User: The target is an anti-sigma factor antagonist.

Target sequence: MPPEAQDRAADPPEGTAAASGPDPASPHAQCPSANPHAHSRRTGPFTVVALSGEIDIAAEDFVAEHLDAATARPEPDVLVDLRGVTFFDCSGLRLLCRAEARARERGGRLRIVSDLPRLRRLLRAAGLLTRFPPLAELPPPCRPESEPPPHPPP

Starting minibinder: PDEIFEKALKTIDMYKNGEISLKSLDKFFNKLIEILDDDDDDDDDEEKYYIRQLFQLYIYLVSNQ

None of these binders has been made or tested, so all structures and binding effects are predictions.

The first candidate is p.Leu22Gly + p.Asp26Pro, in binder helix 2. Leu22 rests against target Ile57 and Arg94, while Asp26 hydrogen-bonds to target Ser91 and forms a salt bridge with Arg94. What does this pair do to affinity?

Model: It reduces predicted affinity, so the starting design remains the incumbent. No reliable binding arrangement emerges. Glycine and proline both tend to disrupt helices, and both remove a contacting side chain here, so either edit could be responsible.

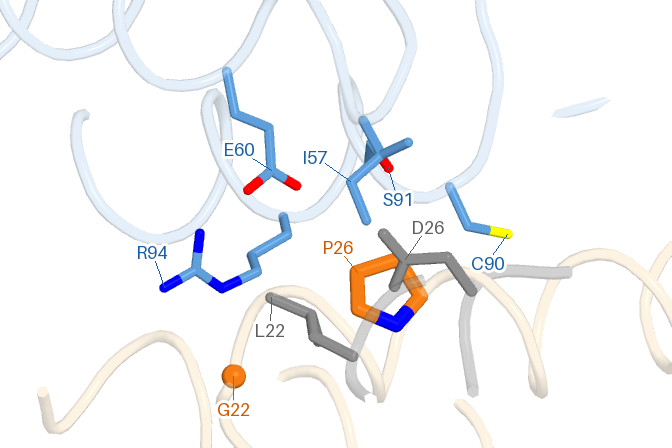
The p.Leu22Gly + p.Asp26Pro edits, with old side chains in gray, new ones in orange, and target residues including Ile57, Ser91 and Arg94 in blue. The close-ups each come from a single predicted structure, whose polar contacts are dashed; the discussion ignores those that don't recur across predictions.

User: Would you expect p.Leu22Ile, replacing the same leucine against target Ile57 and Arg94, to stabilise or destabilise the complex?

Model: It is predicted to stabilise it, and this candidate becomes the incumbent. Ile22 keeps the contact with target Arg94 but loses Ile57. Its different branching may fit more comfortably, though the contacts alone don't explain the gain.

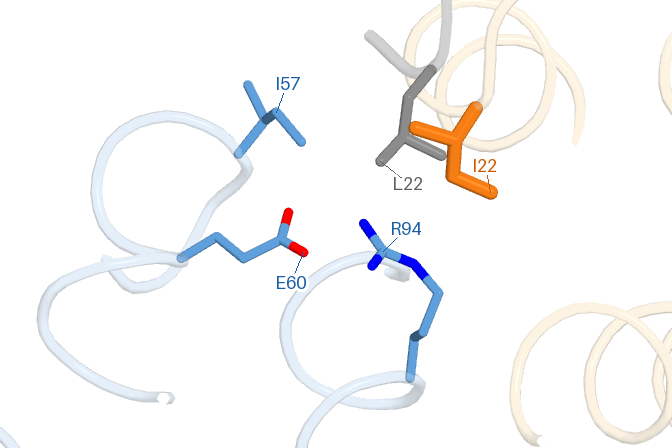
The p.Leu22Ile edit beside target Ile57, Glu60 and Arg94.

User: In binder helix 3, Tyr58 lies against target Cys90. Describe the change in predicted affinity from p.Tyr58Asp.

Model: Predicted affinity falls sharply, and the incumbent stays. The binder can no longer be placed with confidence. Swapping a broad ring for a short, charged side chain probably removes packing and puts a carboxylate where it is poorly solvated.

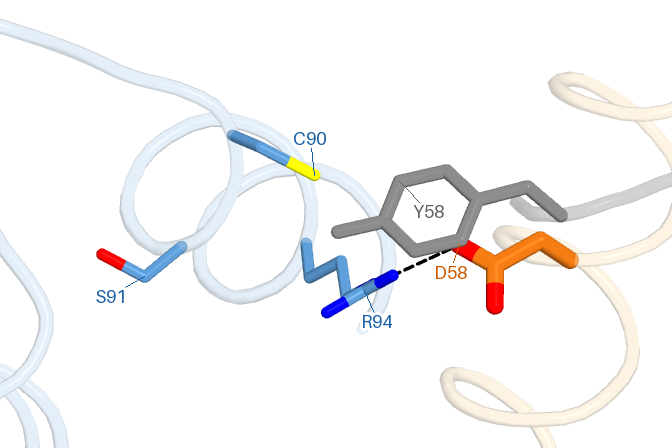
The p.Tyr58Asp edit with target Cys90, Ser91 and Arg94.

User: Leu54, also in binder helix 3, has no consistent contact with the target. Is p.Leu54Ile favourable for binding?

Model: It is predicted to be roughly neutral, so leucine stays. Ile54 makes no lasting contact either, and a similar hydrophobic residue away from the interface presumably changes little.

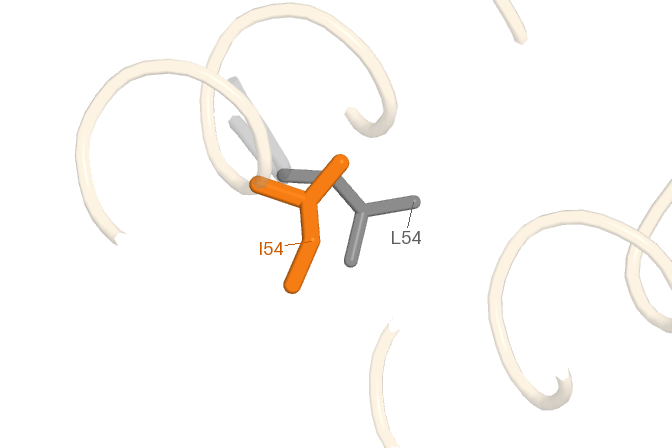
The p.Leu54Ile edit, with no target residue near enough to draw.

User: Arg52 in binder helix 3 hydrogen-bonds to the backbone of target Arg124. Tag p.Arg52Phe as better, worse or a tie.

Model: Better, by prediction, and the edit joins the incumbent. Phe52 trades that hydrogen bond for contact with Gly127 in a target loop. Glycine leaves the backbone accessible, which may give a flat ring a good surface to lie on.

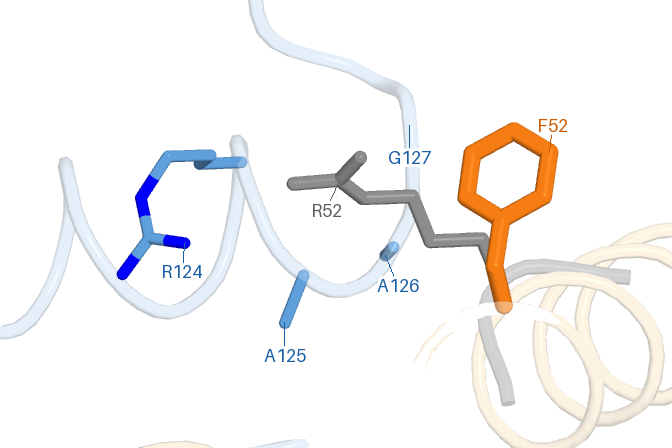
The p.Arg52Phe edit near target Arg124, Ala125, Ala126 and Gly127.

User: Binder Asp26 touches and hydrogen-bonds to target Ser91, and pairs with the positive charge of Arg94. What does p.Asp26Phe do to affinity?

Model: It greatly reduces predicted affinity, so aspartate stays. The candidate has no dependable bound position. Phenylalanine can supply neither the hydrogen bond nor the salt bridge, and its bulk probably crowds this polar site.

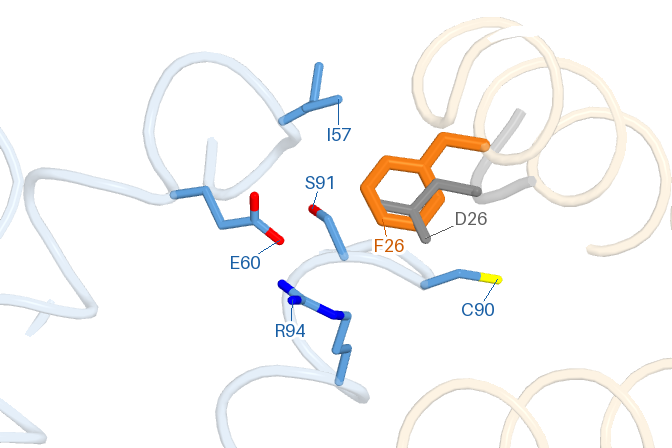
The p.Asp26Phe edit among target residues including Cys90, Ser91 and Arg94.

User: Val62, late in binder helix 3, leans on target Arg94. Would you expect p.Val62Ile to stabilise or destabilise the complex?

Model: The modelled complex is destabilised, and the incumbent stands. Ile62 reaches target Cys97 as well as Arg94, but binder Ile59 loses its own contact with Cys97, and binder Asp26 no longer sits snugly against target Ser91. The extra carbon may nudge the surfaces out of alignment.

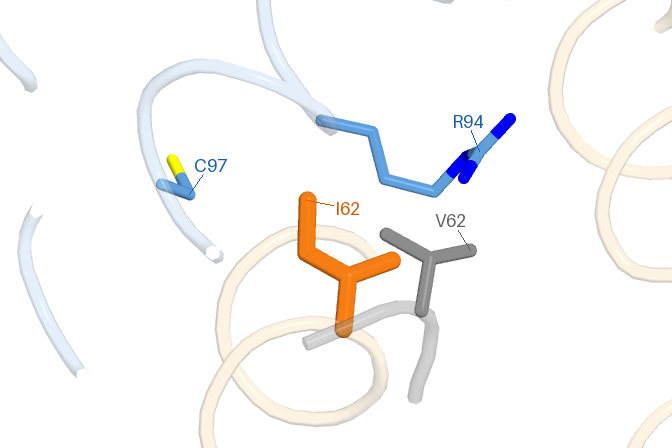
The p.Val62Ile edit beside target Arg94 and Cys97.

User: Leu36 in binder helix 2 touches target Ala125. Describe how predicted affinity responds to p.Leu36Ile.

Model: Predicted affinity falls, so leucine is retained. Ile36 still meets target Ala125, and binder Ile33 gains contacts with target Asp89 and Cys90, but binder Asp26 loses its close fit against target Ser91. Branching next to the backbone may shift how the helix sits.

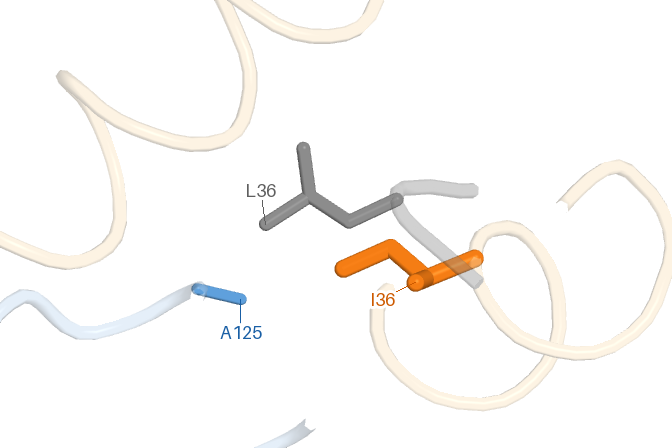
The p.Leu36Ile edit next to target Ala125.

User: Asn30 in binder helix 2 nestles against target Asp89 and Cys90, hydrogen-bonding to Asp89 and to the Cys90 backbone. Is p.Asn30Tyr favourable for binding?

Model: No, it is predicted to be strongly unfavourable and is dropped. No trustworthy complex is modelled. Asparagine's compact amide can both donate and accept hydrogen bonds, and tyrosine is probably too large to reproduce that geometry.

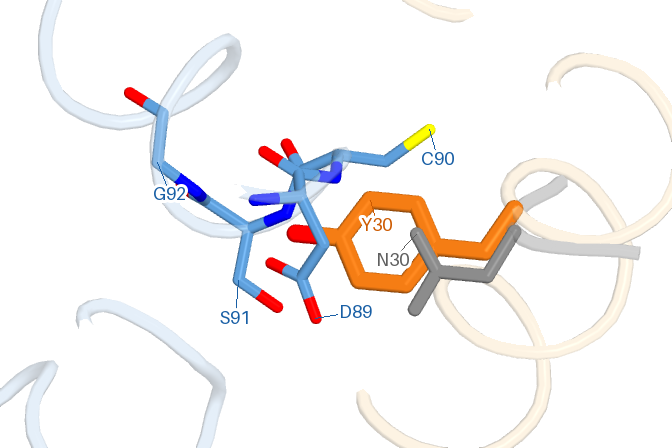
The p.Asn30Tyr candidate overlaid on the earlier design's pose, with target Asp89, Cys90, Ser91 and Gly92.

User: In the incumbent, binder Tyr58 touches target Cys90 and hydrogen-bonds to its backbone. Tag p.Tyr58Trp as better, worse or a tie.

Model: Better in the predictions, making this the new incumbent. Trp58 gives up the hydrogen bond but spreads across target Cys90, Leu93 and Arg94. Elsewhere, binder Ile33 gains contact with target Cys90, and binder Ser63 hydrogen-bonds to target Arg131. Together with the aspartate result, this suggests that broad aromatic coverage matters more here than a polar tip.

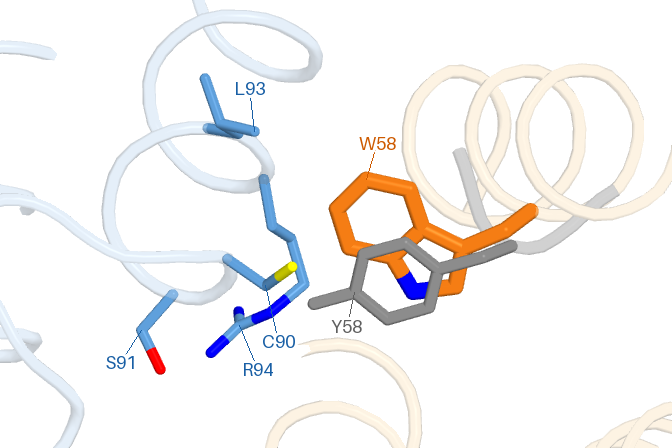
The p.Tyr58Trp edit with target Cys90, Ser91, Leu93 and Arg94.

User: Ile33 in binder helix 2 now contacts target Cys90, Leu122 and Ala125. What does p.Ile33Val do to affinity?

Model: It leaves predicted affinity about the same, and isoleucine stays. Val33 retains only the contact with target Leu122. That may be the one that matters most, so a slightly smaller hydrophobic residue could suffice.

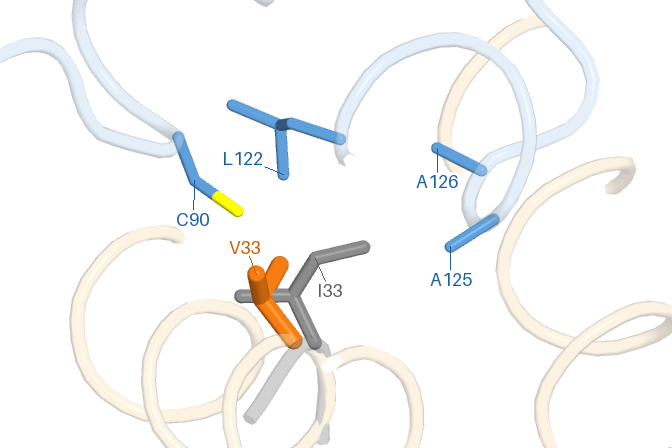
The p.Ile33Val edit near target Cys90, Leu122, Ala125 and Ala126.

User: Binder Phe52 currently lies over target Ala126 and Gly127. Would you expect p.Phe52Asn to stabilise or destabilise the complex?

Model: It is expected to destabilise it, so the incumbent holds. Asn52 only grazes target Arg124, Ala125 and Gly127, and binder Ile33 loses touch with target Cys90. A small polar amide probably cannot cover this patch as the ring does.

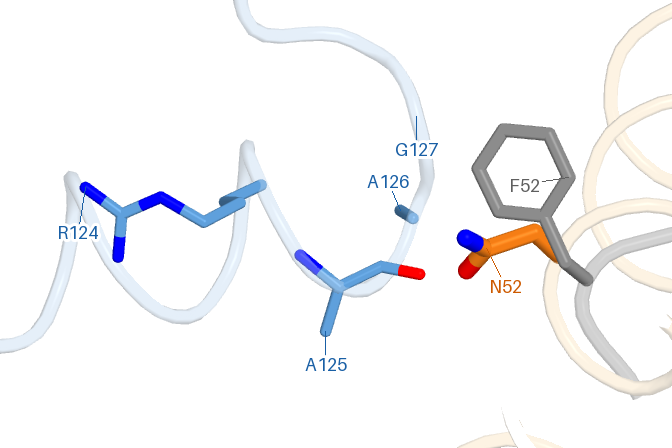
The p.Phe52Asn edit alongside target Arg124 through Gly127.

User: Gln56 in binder helix 3 hydrogen-bonds to the backbone of target Ala126. Describe the effect of p.Gln56His on predicted affinity.

Model: Predicted affinity falls, and glutamine stays. His56 makes no persistent target contact. Its stiffer ring probably cannot put a hydrogen-bond donor where glutamine's flexible side chain does.

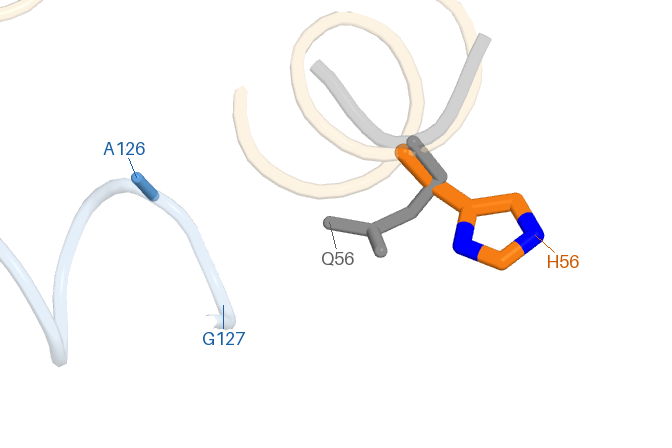
The p.Gln56His edit beside target Ala126 and Gly127.

User: Asp37 in binder helix 2 forms a salt bridge with target Arg121, while Asp41, in a binder loop, has no regular target partner. Is p.Asp37Glu + p.Asp41Gly favourable for binding?

Model: Yes, the pair is predicted to be favourable, and both edits enter the incumbent. Glu37 only brushes target Arg118, Arg121 and Leu122, and Gly41 has no lasting contact, so the contacts don't account for the gain. Glycine might relax the loop or ease repulsion in this acidic stretch of the binder, but neither edit can be credited alone.

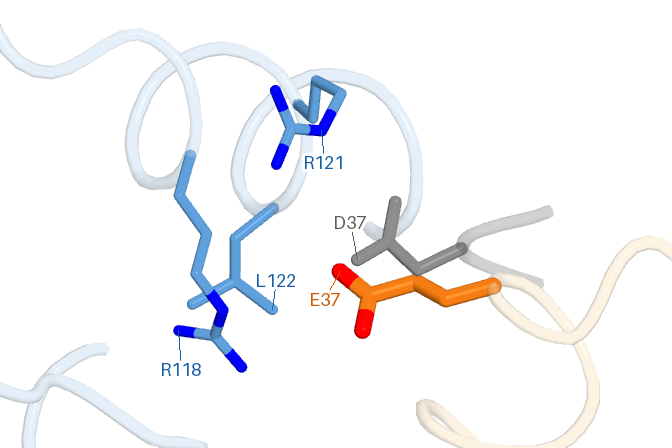
The p.Asp37Glu edit with target Arg118, Arg121 and Leu122.

User: In this incumbent, binder Asn30 still touches and hydrogen-bonds to target Asp89 and Cys90. Tag p.Asn30Tyr in this setting as better, worse or a tie.

Model: Far worse, by prediction, so asparagine remains. Again the binder finds no convincing placement. The repeat suggests a local problem of size and hydrogen bonding that the intervening edits do not offset.

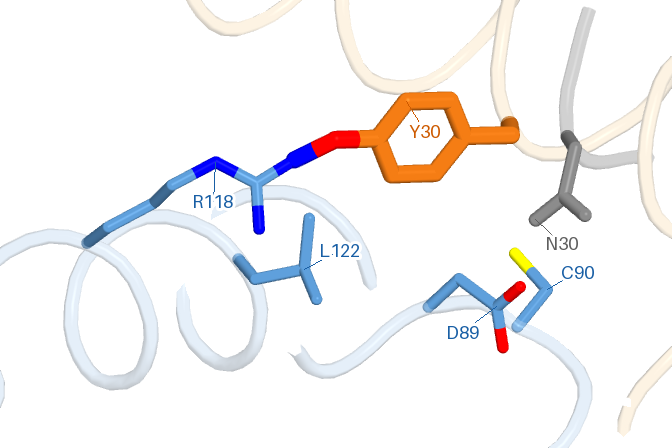
The p.Asn30Tyr edit near target Asp89, Cys90, Arg118 and Leu122.

User: Binder Asp26 still fits against target Ser91, hydrogen-bonds to it and forms a salt bridge with Arg94. What does p.Asp26Glu do to affinity?

Model: It reduces predicted affinity steeply, and the incumbent is unchanged. Glu26 keeps both the hydrogen bond and the salt bridge, but rests against target Arg94 instead of Ser91. That modest change doesn't fully explain so large a loss. The longer side chain may have to strain to reach the same partners.

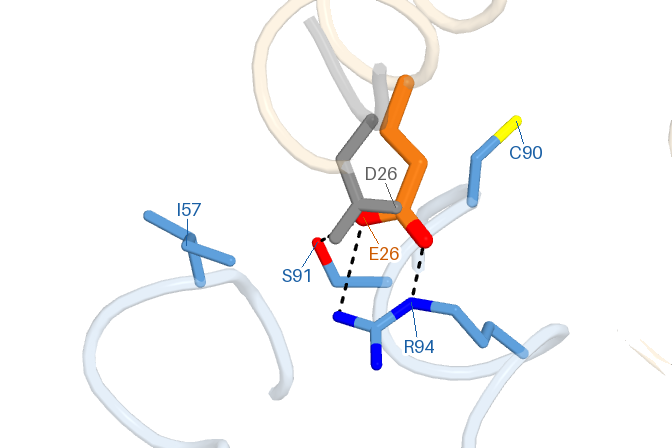
The p.Asp26Glu edit with target Ile57, Cys90, Ser91 and Arg94.

User: Binder Phe52 now covers target Ala125 and Gly127. Would you expect p.Phe52Met to stabilise or destabilise the complex?

Model: The computed complex is destabilised, so phenylalanine stays. Met52 makes only glancing contact with target Arg124, Ala125 and Gly127, and binder Ile33 loses target Cys90. Since arginine, asparagine and methionine all trail phenylalanine, a flat, rigid shape seems to matter beyond hydrophobicity alone.

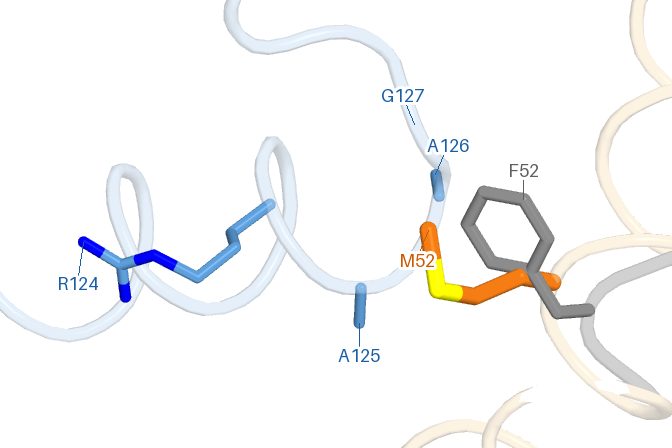
The p.Phe52Met edit beside target Arg124 through Gly127.

User: Which design is best overall?

Model: The incumbent carrying p.Leu22Ile + p.Asp37Glu + p.Asp41Gly + p.Arg52Phe + p.Tyr58Trp. It is predicted to bind far better than the starting design, with a confidently modelled interface.

Its sequence is: PDEIFEKALKTIDMYKNGEISIKSLDKFFNKLIEILEDDDGDDDDEEKYYIFQLFQLWIYLVSNQ

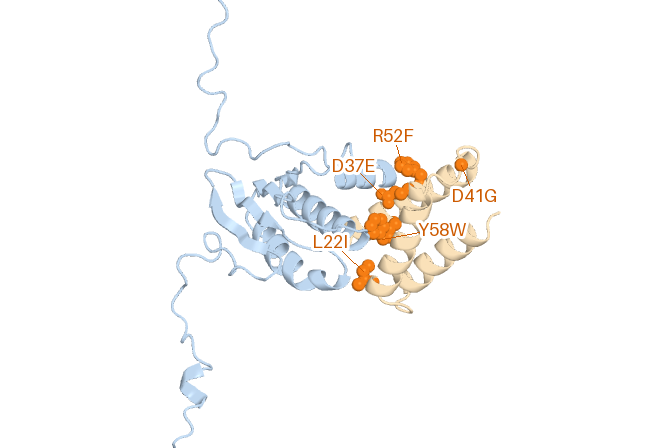
The whole final complex, with the target pale blue, the binder pale orange and side chains that differ from the start as orange spheres.

User: What does this target want from a binder?

Model: In binder helix 2, the predictions favour short polar side chains: Asp26 for target Ser91 and Arg94, and Asn30 for target Asp89 and the Cys90 backbone. Hydrophobic residues flank them, with Ile22 against target Arg94, isoleucine or valine at 33 against target Leu122, and Leu36 against target Ala125.

In binder helix 3, they favour aromatic rings, with Phe52 over target Gly127 and Trp58 across target Cys90, Leu93 and Arg94. Binder Gln56 reaches the backbone of target Ala126, and binder Val62 meets target Arg94. Binder Phe55, Ile59 and Ser63 also make contacts, though alternatives there are unexplored, and the evidence for Glu37 and Gly41 covers only the pair.

The predictions argue most strongly against enlarging binder Asp26 or Asn30, even with glutamate at 26, and against aspartate at 58. They also disfavour losing the ring at 52, histidine at 56, isoleucine at 36 or 62, and glycine at 22 combined with proline at 26.